Shaping a nanobody against a HicB family antitoxin

The starting design is a nanobody of 117 residues that sits across a helix and a neighbouring strand of its target, a HicB family antitoxin from a type II toxin-antitoxin system of Actinomycetota.

Target sequence: MNNYTAVCRRSGDWWAVTVPEVKGIHSQVRRLAEAETMAREAIALFLDVASDSFAVTVRPEVPDAEDVLDALRAR

Starting nanobody: EVQLVESGGGLVQPGGSLTLSCAASGFTFSTYTMAWYRQAPGKKRELVAFILPGGSTGYMDSVKGRFTISRDNAKNSVYLQMNSLRAEDTAVYYCAARRYGESRPSWGQGTLVTVSS

Predicted complex (target, then binder):
């Protein structure tokens, strides 16, 4: 059984959801609790597979501190 | 029975815009995930965009920022706004409907979009 990761980054009032193992998917949800369902639907639609034929792991992330520091320096 | 009827396809110049529509009937529209797929000649049908029952959306890299999917549950319709069209967007566009947990979507018959000078 394949395992996919739903990487979730906070963006304003939304969580941006991407799947590194399946490049090209960009989605968003209002609440982190919706991320698994969103990712599962996206993967099933993209790969044309049954939505229960794979595992999804949700990984919430914060912005990289180095990226934030770079943005402040450029200001 | 599930019925999906696409419309709005046509010939458009690169950089132009089109709005595709899909009228749905025969199922409880508000509980289905709706999606647009496209198939260019000689290529596999590929996912373009999708919208969950709750309104959350997803897009493929190739169209993100140019295409916008939306739905109107009162009209049982889903839409695809296509902006900044390119020659590689030329394809037959299909509306698709899928209930959560189902393995196969239901398909419309398609509407042709041609992007050419």
């Amino acid at each position: 059984m394949n395992n996919y990761t739903a990487v979730c980054r906070r963006s304003g009032d939304w969580w941006a959801v991407t799947v590194p193992e399946v490049k090209g998917i960009h989605s968003q949800v209002r609440r982190l609790a919706e991320a698994e369902t969103m990712a599962r639907e996206a993967i099933a639609l993209f790969l044309d597979v049954a939505s229960d034929s794979f595992a999804v792991t949700v990984r919430p992330e914060v912005p990289d501190a180095e990226d934030v520091l770079d943005a402040l320096r450029a200001r | 029975e599930v019925q999906l009827v696409e419309s709005g396809g046509g010939l458009v110049q690169p950089g132009g815009s089109l709005t595709l529509s899909c009228a749905a009937s025969g199922f409880t529209f508000s509980t289905y995930t709706m999606a647009w797929y496209r198939q260019a000649p000689g290529k596999k049908r590929e996912l373009v965009a999708f919208i969950l029952p709750g309104g959350s959306t997803g897009y493929m890299d190739s169209v993100k920022g140019r295409f916008t999917i939306s739905r109107d549950n009162a009209k049982n319709s889903v839409y695809l706004q296509m902006n900044s069209l390119r020659a590689e967007d030329t394809a037959v566009y299909y509306c698709a409907a899928r209930r959560y947990g189902e393995s196969r979507p239901s398909w419309g018959q398609g509407t042709l979009v041609t992007v050419s000078s």

Numbering runs sequentially along each chain and follows no antibody scheme. All structures and outcomes here come from computation, and none was measured in an experiment.

In CDR2, the binder's T57 and Y59 pair backbone to backbone with Q28 and H26 of the target strand, and framework D61 continues the pairing at target G24. The binder's L47, F50 and L52 cover a hydrophobic patch formed by the target's M38, A42, L45 and F46. From CDR3, R98 makes a salt bridge with target E41, while Y100 rests against target T37 and E41. Each step mutates the working design, meaning the best one so far.

Q: What happens with F50I/L52W in CDR2?

A: The variant ranks far lower than the start, which remains the working design. Both original residues lie against target M38, and the variant cannot be placed reliably. A branched isoleucine or a bulky tryptophan may fit the helix poorly despite being hydrophobic.

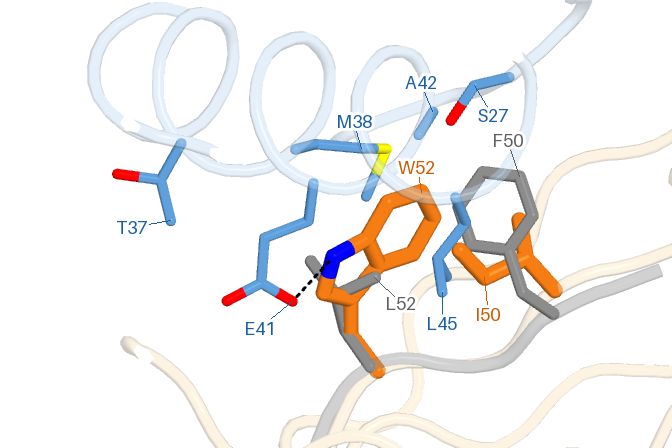
F50I/L52W near target M38, A42 and L45, with old side chains in gray, new ones in orange and target residues in blue. Here and below, any dashes link polar atoms that lie close in one sampled model; some don't hold up in repeat predictions, and the text doesn't count them.

Q: How does F50L/R98K fare?

A: It ranks higher and becomes the working design. Leucine keeps the contacts with target A42 and L45 and trades M38 for E41. Lysine preserves the salt bridge to target E41 and adds a hydrogen bond to S51, while binder S56 now meets target V29. Either mutation could account for the gain.

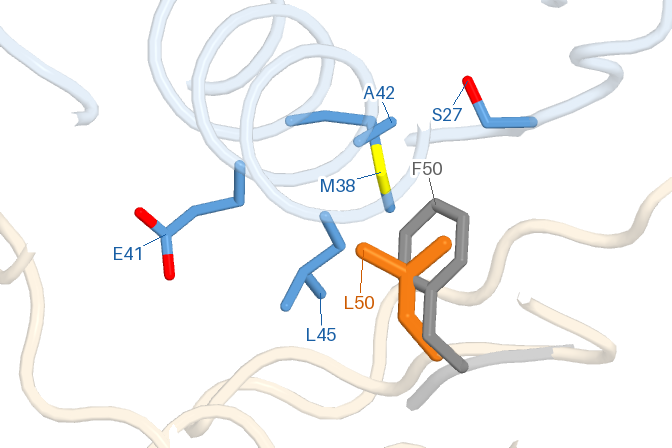
F50L beside target M38, E41, A42 and L45.

Q: What does G101S/S103P do in CDR3?

A: It scores about level with the working design and is not kept. Proline touches target A50 as serine did, and S101 finds no lasting partner. A new hydrogen bond from the backbone of binder Y100 to target S51 brings no evident benefit.

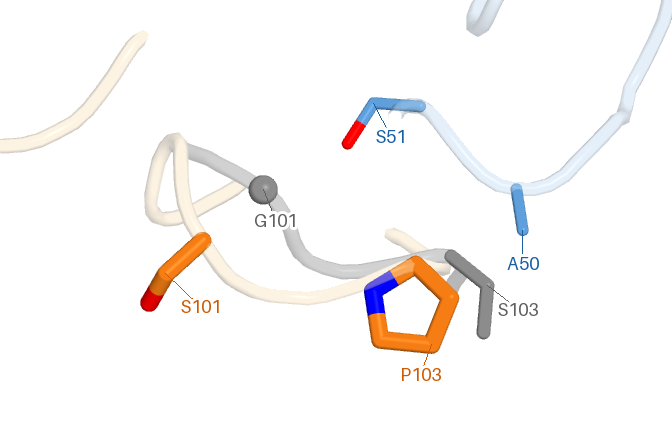
G101S/S103P with target A50 and S51.

Q: What about L50K/S103H?

A: This pair is expected to reduce affinity greatly, and no dependable binding mode emerges. Binder L50 lay against target A42 and L45, so the cost of burying lysine's charge is a likely cause, although histidine near target A50 may contribute.

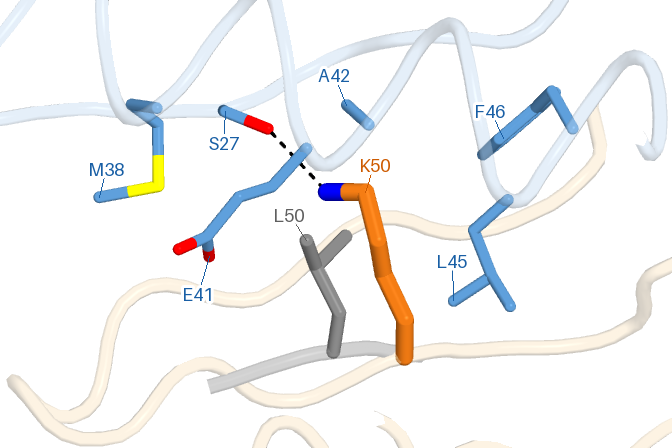
L50K among target M38, A42, L45 and F46.

Q: Where does S56T/G58R/Y59S/S103T land?

A: It scores far below the working design, with no trustworthy placement. Binder G58 only grazes target H26, S27 and M38, but it lies between the two CDR2 residues that pair with the strand. Arginine might crowd that pairing, though any of the four mutations could be involved.

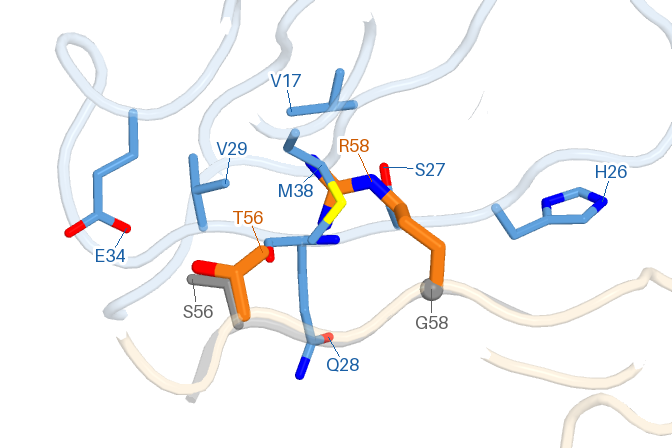
S56T and G58R laid onto the earlier design's pose, near target H26, S27, V29 and E34.

Q: What follows from T33R/T57Y?

A: The design ranks far lower. In CDR1, arginine replaces threonine's hydrogen bond to target E41 with a salt bridge, and Y57 adds packing on target Q28 while keeping its backbone bond. However, binder Y37 loses its hold on target L45, and M60 leaves target G24. The larger side chains may gain locally while shifting the framework.

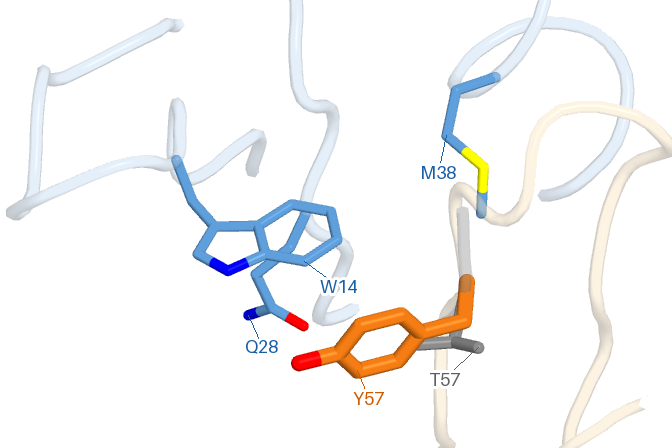
T57Y near target W14, Q28 and M38.

Q: How does L52I/G101S compare?

A: Its rank is essentially unchanged, so the working design stays. Isoleucine covers target M38 and E41 just as leucine did, and S101 hardly reaches the target. New CDR3 contacts with target V49 and S51 may offset those that binder S56 loses with target V29 and E34.

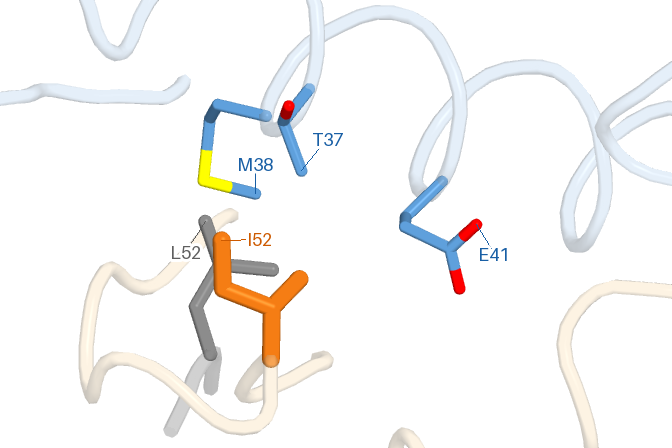
L52I against target T37, M38 and E41.

Q: What is the effect of T33K/L52H?

A: It is expected to reduce affinity sharply, and the pose becomes uncertain. Binder T33 had hydrogen-bonded to target E41, and L52 had covered target M38 and E41. Lysine may be too long for the first role, or histidine too polar for the second.

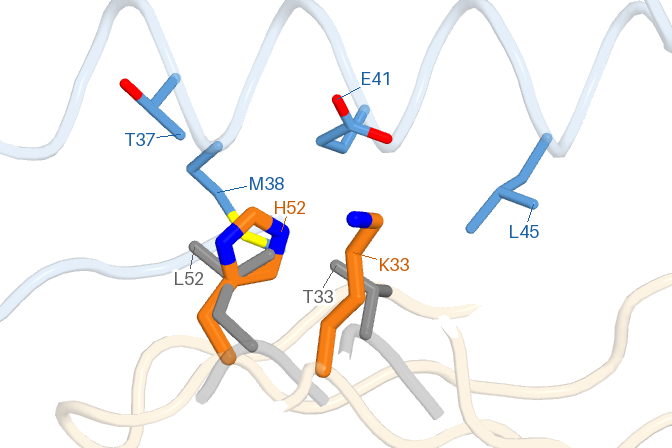
T33K/L52H near target T37, M38, E41 and L45.

Q: And T33S/L52M/Y100N/G101H?

A: This variant scores far below the working design. Methionine still covers the helix, and the H101 backbone bonds to target E41. Yet S33 loses threonine's hydrogen bond, N100 gives up tyrosine's packing on target T37 and E41, and binder K98 lets go of target S51. Those losses plausibly outweigh the additions.

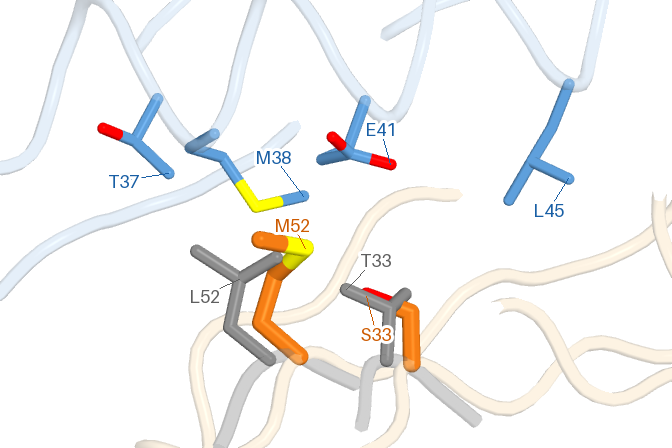
T33S and L52M with target T37, M38 and E41.

Q: What comes of L50F/G58N/G101S/S103R?

A: It ranks much lower. F50 returns to target M38, N58 hydrogen-bonds to target H26 and S27, and R103 forms a salt bridge with target D52, while S101 stays free. Meanwhile, binder Y37 and M60 lose packing, suggesting that making room for the new contacts unsettles the framework.

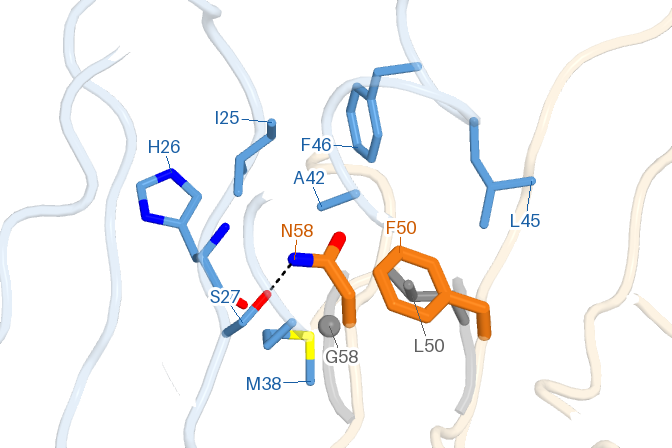
L50F and G58N beside target H26, S27, M38 and L45.

Q: How does the design respond to Y59N/S103G?

A: It scores about the same, and neither mutation is carried forward. N59 keeps the bond to target H26, which runs through the backbone and needs no aromatic ring. G103 loses touch with target A50, while binder T57 and G101 gain hydrogen bonds to target Q28 and E41.

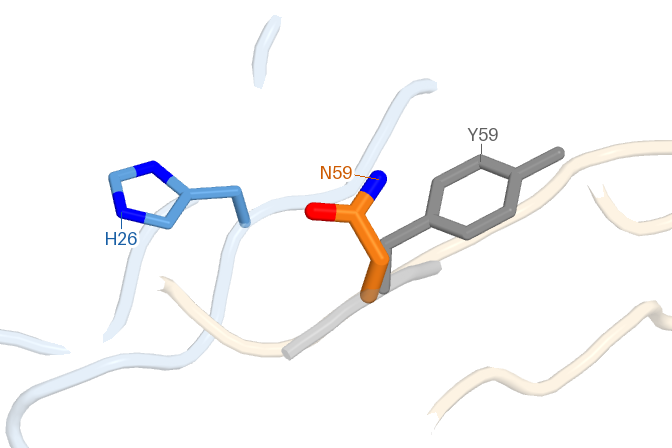
Y59N next to target H26.

Q: What does S56L/Y100H bring?

A: Predicted affinity stays about where it was, and the pair is set aside. Leucine swaps serine's hydrogen bond to target E34 for broader packing across V29, E34 and M38. That may balance H100 leaving the helix and binder T57 losing its backbone bond to target Q28.

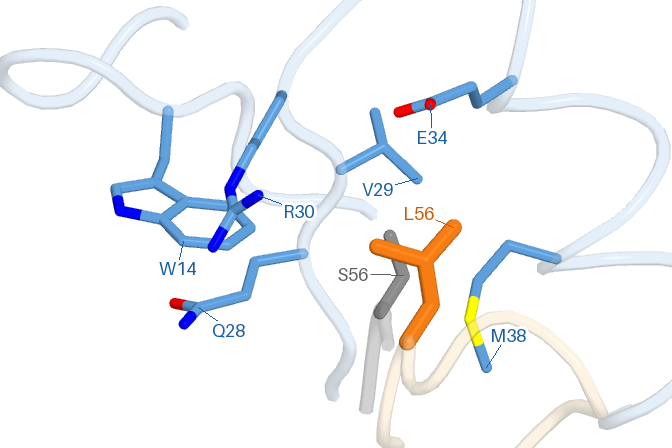
S56L among target V29, E34 and M38.

Q: Where does G58D/S103T rank?

A: Far lower, and without a reliable pose. Binder position 103, beside target A50, has already accepted proline and glycine, so suspicion leans toward aspartate, which would put a charge into the narrow space by target S27 and M38.

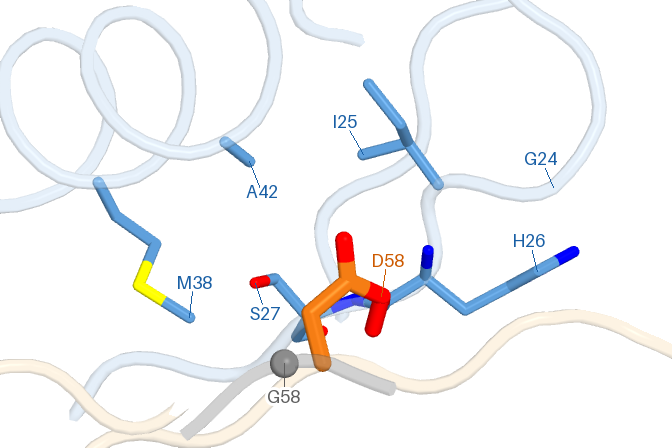
G58D near target H26, S27 and M38.

Q: What happens with L52F/Y59A/K98Y/G101S?

A: A large reduction in affinity is expected, and the complex cannot be modelled with confidence. Tyrosine cannot reproduce the salt bridge from binder K98 to target E41, and phenylalanine may be too large for leucine's place on target M38. The separate effects are unknown.

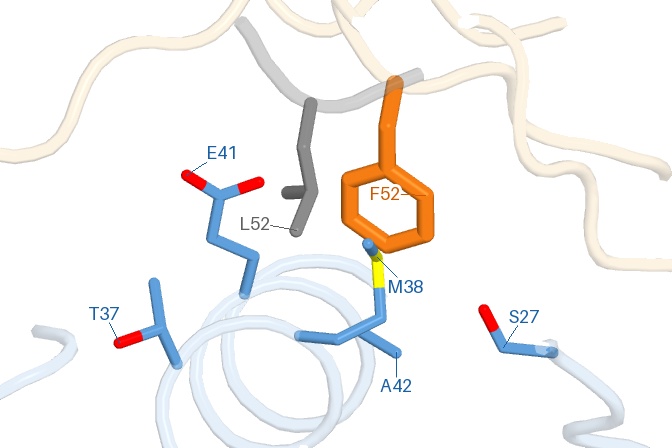
L52F beside target T37, M38 and E41.

Q: How does T33Y/S56V do?

A: It scores far below the working design and finds no convincing position. Valine cannot make serine's hydrogen bond to target E34, but neither could the leucine tolerated earlier. A large ring replacing binder T33 beside target E41 therefore seems the likelier problem.

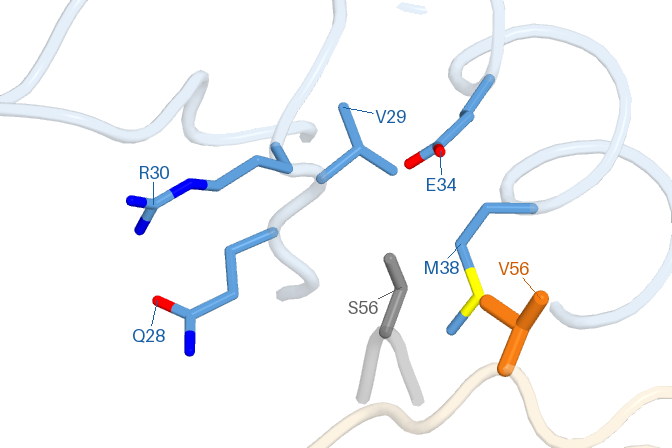
S56V near target V29, E34 and M38.

Q: What about L52D/T57V/G58S/S103K?

A: This step ranks far lower too, leaving no clear arrangement to inspect. Aspartate at binder position 52 would remove hydrophobic cover from target M38 and face the like charge of E41. The other three mutations may add to the damage.

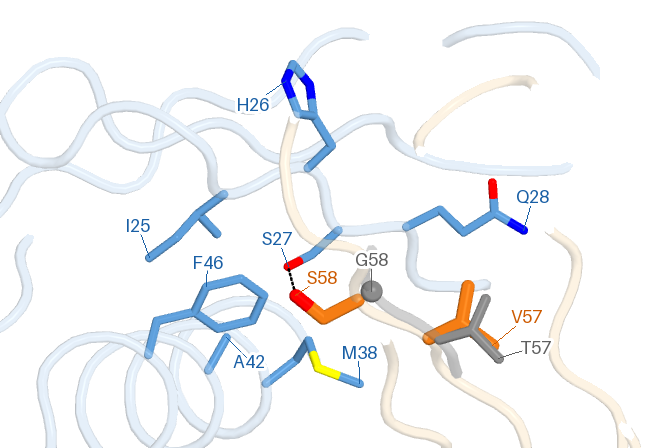
T57V and G58S along target H26, S27 and Q28.

Q: What results from G58I/Y100H?

A: The pair is expected to reduce affinity severely, and its placement is doubtful. Y100H was tolerated alongside S56L, which points toward G58I. Glycine's lack of a side chain probably lets the binder's strand approach target H26 and S27.

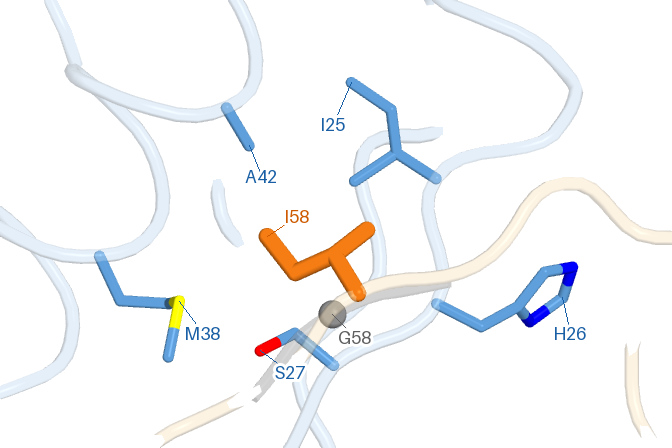
G58I with target H26, S27 and M38.

Q: How does L50F/R99G/G101S/S103P compare?

A: It scores above the working design and replaces it. F50 spans target I25, M38, A42 and L45. S101 hydrogen-bonds to target D52, P103 pairs backbones with target V49, and binder K98 gains contacts with target A44 and V49, though some framework packing on target L45 and F46 is lost.

G101S/S103P made no difference on its own, so L50F or R99G appears to matter. Binder position 99 has no lasting contact before or after, but glycine there may let CDR3 bend toward the target loop.

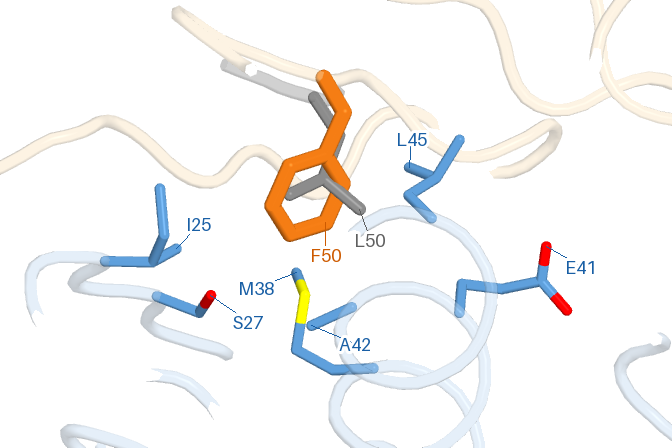
L50F against target I25, M38, A42 and L45.

Q: What does L52I/S56N do on this background?

A: It is expected to enhance affinity and is carried forward. Isoleucine keeps leucine's contacts with target T37, M38 and E41, while asparagine settles onto target V29 and M38, which serine had only been skimming. Binder T33 also reaches target L45, and K98 bonds to target S51. L52I appeared in a neutral step earlier, which hints at a role for N56, but the background has changed.

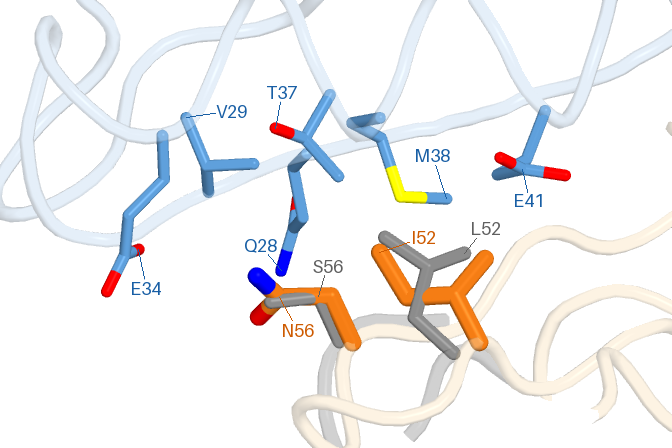
L52I/S56N with target V29, T37, M38 and E41.

This last design is the best overall and ranks far higher than the start. It carries L52I/S56N/R98K/R99G/G101S/S103P, with phenylalanine restored at position 50.

Final nanobody: EVQLVESGGGLVQPGGSLTLSCAASGFTFSTYTMAWYRQAPGKKRELVAFIIPGGNTGYMDSVKGRFTISRDNAKNSVYLQMNSLRAEDTAVYYCAAKGYSEPRPSWGQGTLVTVSS

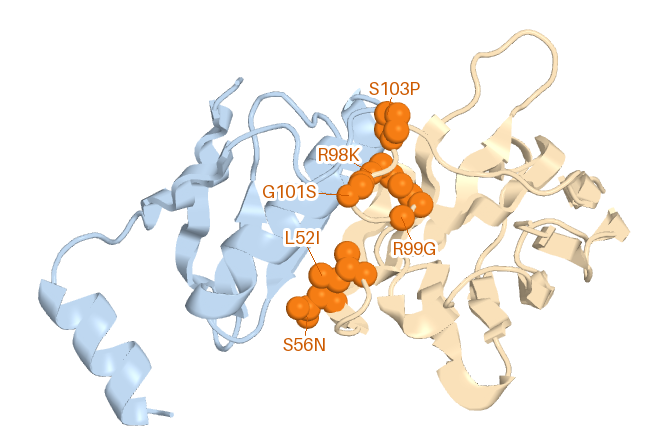
The whole final complex, with the target in pale blue, the binder in pale orange and side chains that differ from the start as orange spheres.

On the target helix, the predictions favor hydrophobic cover of a particular shape: phenylalanine or leucine at binder position 50 over target A42 and L45, and isoleucine or leucine at 52 over target M38. Beside these, binder T33 supplies a hydrogen bond to target E41, and N56 lies on target V29 and M38. Along the strand, they favor backbone pairing from binder positions 59 and 61 to target H26 and G24, with glycine kept at binder position 58.

In CDR3, the favored combination is K98, G99, Y100, S101 and P103, which together engage the target loop from V49 to D52 through packing and hydrogen bonds.

The predictions argue against any side chain at binder position 58, replacing T33, a charge at 50, and aromatic or charged residues at 52. Each of these warnings is inferred from mutations made in combination. Added salt bridges or hydrogen bonds alone are no assurance of a higher rank, since the favored designs fit the helix, strand and loop together.